# Mutations in a minibinder against the response regulator UvrY

The target is the response regulator UvrY from Desulfobacteraceae.

Target sequence: MYRGSNISVLIVDDHRIIRDGLKSNLKKDDKISPIYEAGNGRDAIRFATKYFPDIVIMDINLPDFNGIEVTRQILKINSNIKVIGLTMHNDKIHVMRMMAAGACGFLTKTCSAKELTHAIHDVFSGKTWVCDEVMEIVAEMGANGDDKVDKTTFLPLSRRETQILKLIADGLTNSEIADVLEISVRTVETHRQNLMTKLDIRNIALLTKFALRQGIAFQD

Starting binder: SEWEEAEDRMVEILAEFIGFPPPWREIAKKAMKKFIKKHKPKSPEEVVELFEKNMKKFKKEEEKQ

Structure prediction before any mutation:
Amino acid sequence: MYRGSNISVLIVDDHRIIRDGLKSNLKKDDKISPIYEAGNGRDAIRFATKYFPDIVIMDINLPDFNGIEVTRQILKINSNIKVIGLTMHNDKIHVMRMMAAGACGFLTKTCSAKELTHAIHDVFSGKTWVCDEVMEIVAEMGANGDDKVDKTTFLPLSRRETQILKLIADGLTNSEIADVLEISVRTVETHRQNLMTKLDIRNIALLTKFALRQGIAFQD
Amino acid sequence: SEWEEAEDRMVEILAEFIGFPPPWREIAKKAMKKFIKKHKPKSPEEVVELFEKNMKKFKKEEEKQ
Repeated sequence: MYRGSNISVLIVDDHRIIRDGLKSNLKKDDKISPIYEAGNGRDAIRFATKYFPDIVIMDINLPDFNGIEVTRQILKINSNIKVIGLTMHNDKIHVMRMMAAGACGFLTKTCSAKELTHAIHDVFSGKTWVCDEVMEIVAEMGANGDDKVDKTTFLPLSRRETQILKLIADGLTNSEIADVLEISVRTVETHRQNLMTKLDIRNIALLTKFALRQGIAFQD
Repeated sequence: SEWEEAEDRMVEILAEFIGFPPPWREIAKKAMKKFIKKHKPKSPEEVVELFEKNMKKFKKEEEKQ
């Protein structure tokens, strides 16, 4: 077994498109192998115990457990594992909680291949690494919190699709969304179909679940 | 310098409210330098006081969730 020269990675995220993108970027560095994947917190803990990865890239929002608690459990099992938090949001509270849980760094889901591999090598060597977006979040933790942070900035959605996703998270029906946005119900349905396609989400029930798990709210 | 002392004090405040492990201290200091550079506060004393007040507010909101 020749693991001493290579860095093993476990990617934990319940969205396949995110895992595929991260895996594609990781494969560009021949010192990063093997690459494992988990789609939920239970599998993340099980695979961390089974495979002993050097690095875990951990999404905060998982379908069965929150990624902060999964991080605590993994580090309790093996404190040599290095956890890099994966954020989709400018959420000060989630960043704070992951720092406290013992994460060694932070990335965004839209990080470049260079950022991803740099973060992994730094964290493997015992350093702490954050992308510029998360550095700004840490810098602004002591700032006045009255400004609303748009948690959907990192999603590949149009402005209208973002508005609709936020209103779905707030529990509005298509008719209510149409009234708020001053568009037809048919137009709302078209935008819902488009955002479902962009997010690779197969039906409205899963879209609603996704929106609620993102913890987003309509901010005009 | 007195601005460097303000940076270190804000790092201590952040660590007190969040409880992060020691390796995070370098990142926190860089973040506080960026905070000061961006917001250009009038004095080191005022920025530390504002930072601490806002961290208390932030922590109270975190506890409600």

All structures and outcomes here are computed predictions, with no laboratory measurement behind them.

## Round 1

The binder is altered by K38→E, F51→V, N54→Q and F58→E, and its predicted grip loosens greatly. In the parent, helix 2 residue K38 forms salt bridges with target E136 and E140. On helix 3, F51 and N54 contact target G142, and F58 lies against target I93 and M96. The variant has no reliable pose. Charge repulsion and lost hydrophobic packing may both contribute.

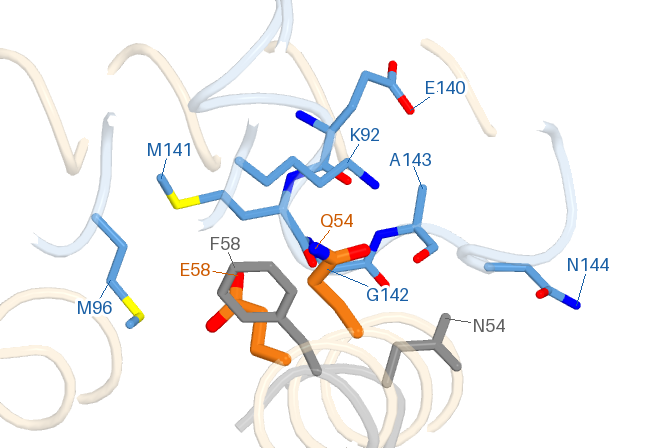
F58→E and N54→Q overlaid on the parent pose near target M96, G142 and A143, with old side chains gray, new ones orange and target residues blue. In every panel, a dashed line is a polar contact in that particular model; the text counts only contacts that most of the models share.

## Round 2

All told, the I18→L variant is predicted to bind far more weakly. Helix 1 residue I18 rests against target M96 and M141, whereas the leucine variant cannot be placed confidently. The two side chains are equal in size, so this site probably discriminates by shape.

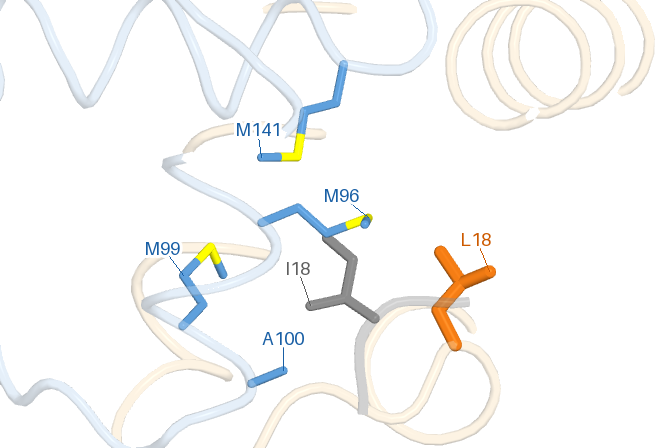
I18→L overlaid on the parent pose near target M96 and M141.

## Round 3

The variant with A31→L and K34→Y is the weaker predicted binder, and its pose is uncertain. In the parent's helix 2, A31 sits against target V138 and A139, and K34 pairs with target E136. Leucine may crowd the first contact, while tyrosine cannot form the salt bridge.

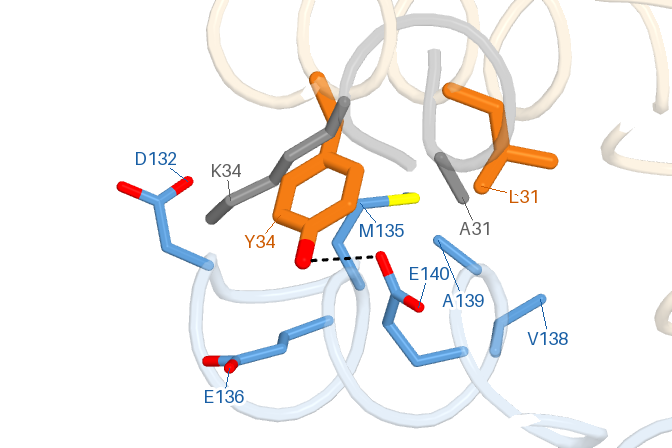
K34→Y and A31→L with target E136, V138 and A139.

## Round 4

I27→L and K34→Y loosen the predicted grip. The parent's I27, on helix 2, meets target T128, V130 and M135. No dependable pose emerges. Both variants carrying Y34 fare worse, which casts suspicion on the lost charge without isolating it.

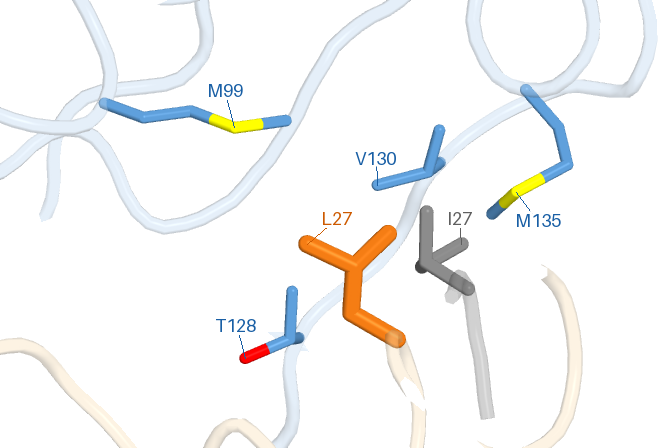
I27→L with target T128, V130 and M135.

## Round 5

The F35→A variant is expected to bind more weakly. The F35 ring, on helix 2, covers target A139 and A143. Although the variant's placement is unresolved, a methyl group probably cannot cover these small residues as the ring does.

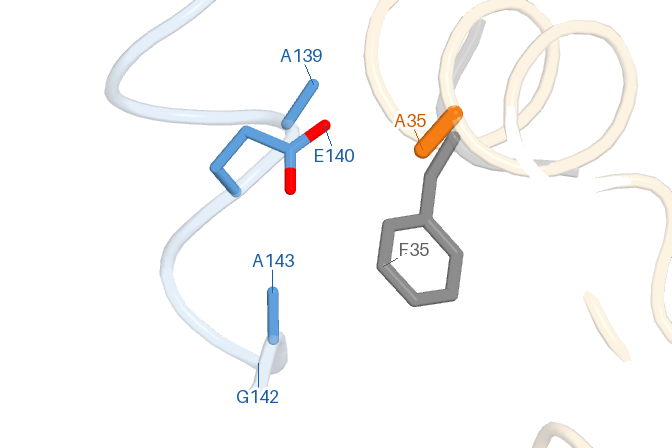
F35→A overlaid on the parent pose near target A139 and A143.

## Round 6

Built with I27→M, F35→H, L50→I and N54→Q, this variant is a much weaker predicted binder. The mutations alter the hydrophobic contacts of I27 and F35, the glancing contact of L50 with target G142, and the hydrogen bond from N54 to that glycine's backbone. With no trustworthy pose, their effects cannot be separated.

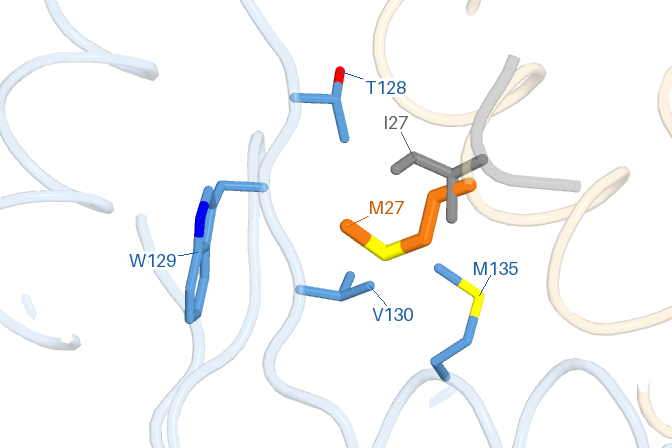
I27→M overlaid on the parent pose near target T128, V130 and M135.

## Round 7

W24→L, F35→M, M55→L and Q65→M sharply loosen the modelled grip and leave the pose undefined. Helix 2 residue W24 spans target M99, A103, F106, T128 and V130, and hydrogen-bonds to the A103 backbone. Leucine has neither its breadth nor its ring NH, a plausible cost. However, F35 and M55, which contacts target M141 and G142, change too. Q65 has no stable partner. The starting binder remains the parent.

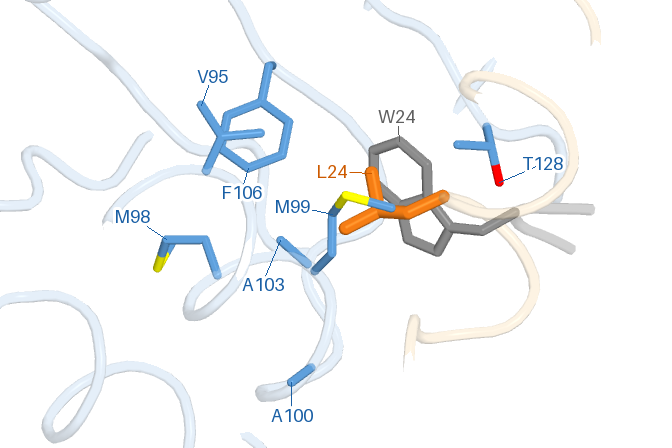
W24→L overlaid on the parent pose near target M99, A103, F106 and T128.

## Round 8

Overall, the E62→A variant is predicted to bind far more strongly, and it becomes the parent. On helix 3, E62 only grazes target I93, whereas A62 rests on it and makes a backbone hydrogen bond to target R97. The pose shifts, bringing binder I18 against target M99 and binder P21 against target G102. Removing a long, charged side chain beside a hydrophobic residue probably allows a closer approach.

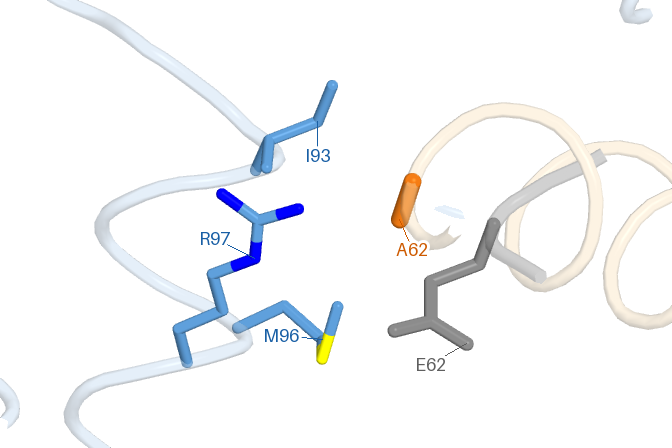
E62→A with target I93, M96 and R97.

## Round 9

The variant with P23→A, K38→V, F51→Y and Q65→F is a weaker predicted binder than the new parent. A23 keeps a backbone hydrogen bond to target T128, Y51 still meets target G142, and F65 only brushes target R97. V38, however, loses the salt bridge to target E140. As the pose moves, binder W24 gains target A103, and A62 trades target I93 for M96. The lost bridge and displaced A62 could each outweigh the gains.

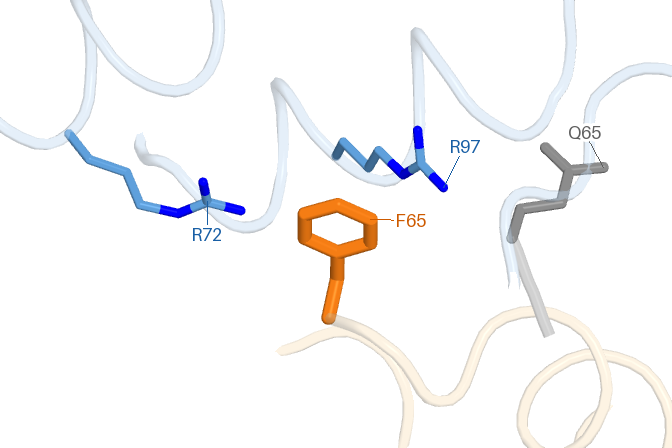
Q65→F with target R72 and R97, the parent overlaid on the new pose.

## Round 10

I27→V, M32→K, K34→P and A62→L greatly loosen the predicted grip, and no credible pose remains. Proline removes the salt bridge to target E136 and may distort helix 2. Valine shortens the side chain facing target V130, lysine adds charge near target V138 and A139, and leucine adds bulk beside target I93.

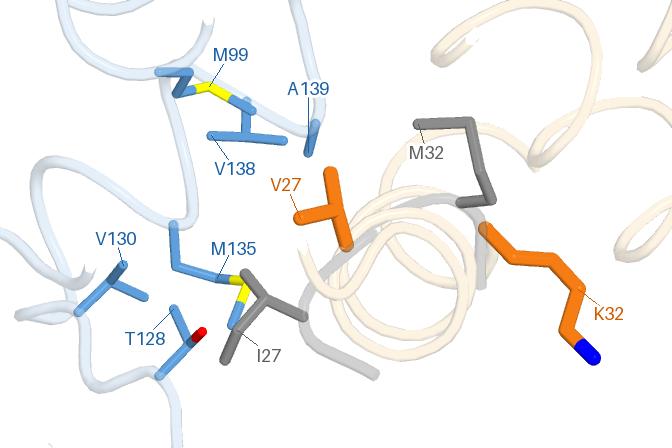
I27→V and M32→K overlaid on the parent pose near target V130, M135, V138 and A139.

## Round 11

Taken together, K34→L, H39→T, K57→Q and A62→K give much weaker predicted binding, without a settled pose. The parent's K34 and H39 make polar contacts with target E136 and E140, respectively, while K57 only skims target G145 and D146. Besides changing these, the variant puts a positive charge near target R97, which may be unfavorable.

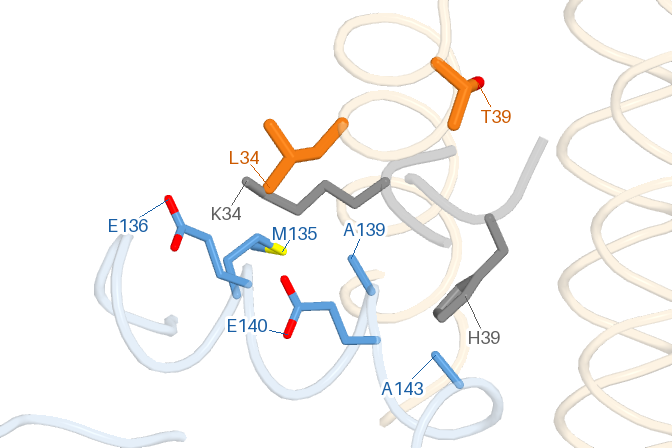
K34→L and H39→T with target E136, E140 and A143.

## Round 12

The A62→L variant is by far a weaker predicted binder than its parent. L62 reaches target I93 and M96 but loses the backbone hydrogen bond to R97. In the shifted pose, binder F17 gains target M96, while binder F58 loses it and P21 leaves target G102. Glutamate and leucine both trail alanine, suggesting that small size matters more here than hydrophobicity.

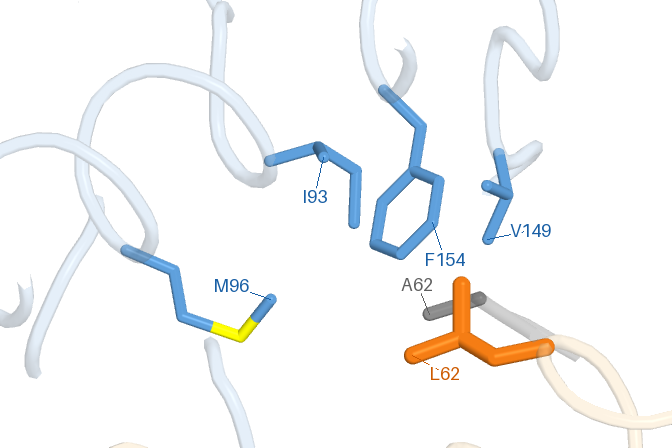
A62→L with target I93 and M96, the parent overlaid on the new pose.

## Round 13

I18→V and F20→W loosen the computed grip. V18 keeps target M96 but loses M99 and M141. W20, in the loop after helix 1, contacts target M99 as phenylalanine does. The pose shifts and binder P21 loses target G102, so the larger ring may displace the loop. The parent is still the E62→A design.

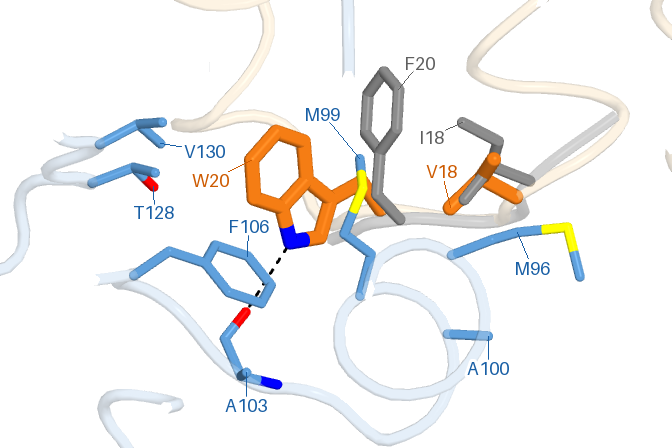
I18→V and F20→W with target M96, M99 and A100.

## Round 14

On balance, I18→V with P23→Q is predicted to bind more strongly, and both mutations are carried forward. V18 gives up target M141 but retains M96 and M99. At the start of helix 2, Q23 preserves the backbone hydrogen bond to target T128. The pose adjusts so that binder W24 packs against target A103 and G105, which may explain the gain. Valine is evidently tolerated here, pointing to F20→W as the likely liability in round 13.

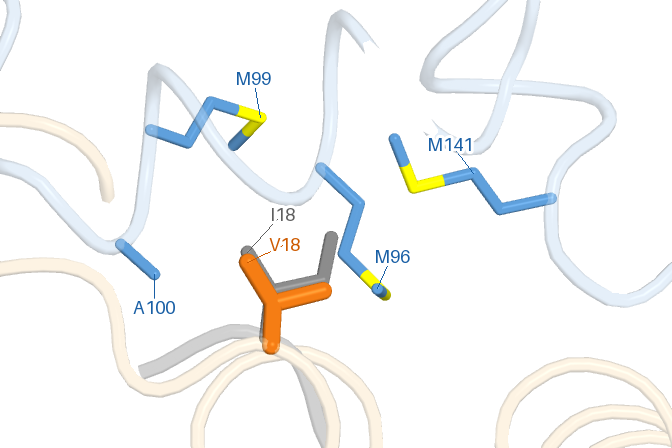
I18→V with target M96, M99 and M141.

## Round 15

The variant with L14→F, K30→E, N54→G and K59→M is the stronger predicted binder, and all four mutations are kept. On helix 1, L14 contacts target M141, whereas F14 also reaches M99 and V138. On helix 3, M59 meets target M96, where lysine has no steady contact. E30 retains target M135, and G54 forfeits the hydrogen bond to target G142.

Elsewhere, binder K34 gains target M135 and F35 gains target G142, while K34 stops packing against target E136 and H39 loses its hydrogen bond to target E140. Broader hydrophobic packing plausibly outweighs these losses, though no mutation is isolated.

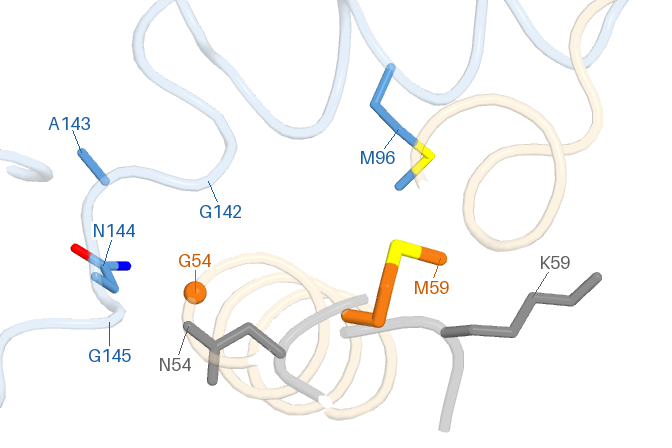
N54→G and K59→M with target M96, G142 and N144.

## The resulting design

The round 15 variant is the best overall, with a confidently modelled interface and far stronger predicted binding than the starting binder. It carries L14→F, I18→V, P23→Q, K30→E, N54→G, K59→M and E62→A.

Final sequence: SEWEEAEDRMVEIFAEFVGFPPQWREIAKEAMKKFIKKHKPKSPEEVVELFEKGMKKFMKEAEKQ

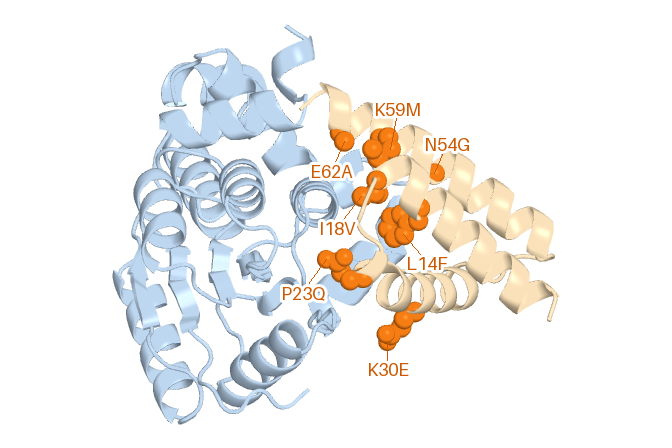
The final complex, with the target pale blue, the binder pale orange and side chains that differ from the start as orange spheres.

## What the predictions favor

The predictions favor hydrophobic coverage of the target's methionine-rich helices, particularly M96, M99, M135 and M141. Binder F14, V18, F20, I27, M55, F58 and M59 supply it. W24 provides a broad aromatic contact and a hydrogen bond to the target backbone, while the F35 ring covers target G142 and A143. Binder K34 and K38 complement target E136 and E140, and a small residue at binder position 62 suits the approach to target I93 and R97.

The clearest choices to avoid, each tested singly, are leucine at binder position 18, alanine at 35, and leucine or glutamate at 62. Combined mutations also argue, less directly, against enlarging F20 or A31, shrinking W24, or removing the positive charges at 34 and 38.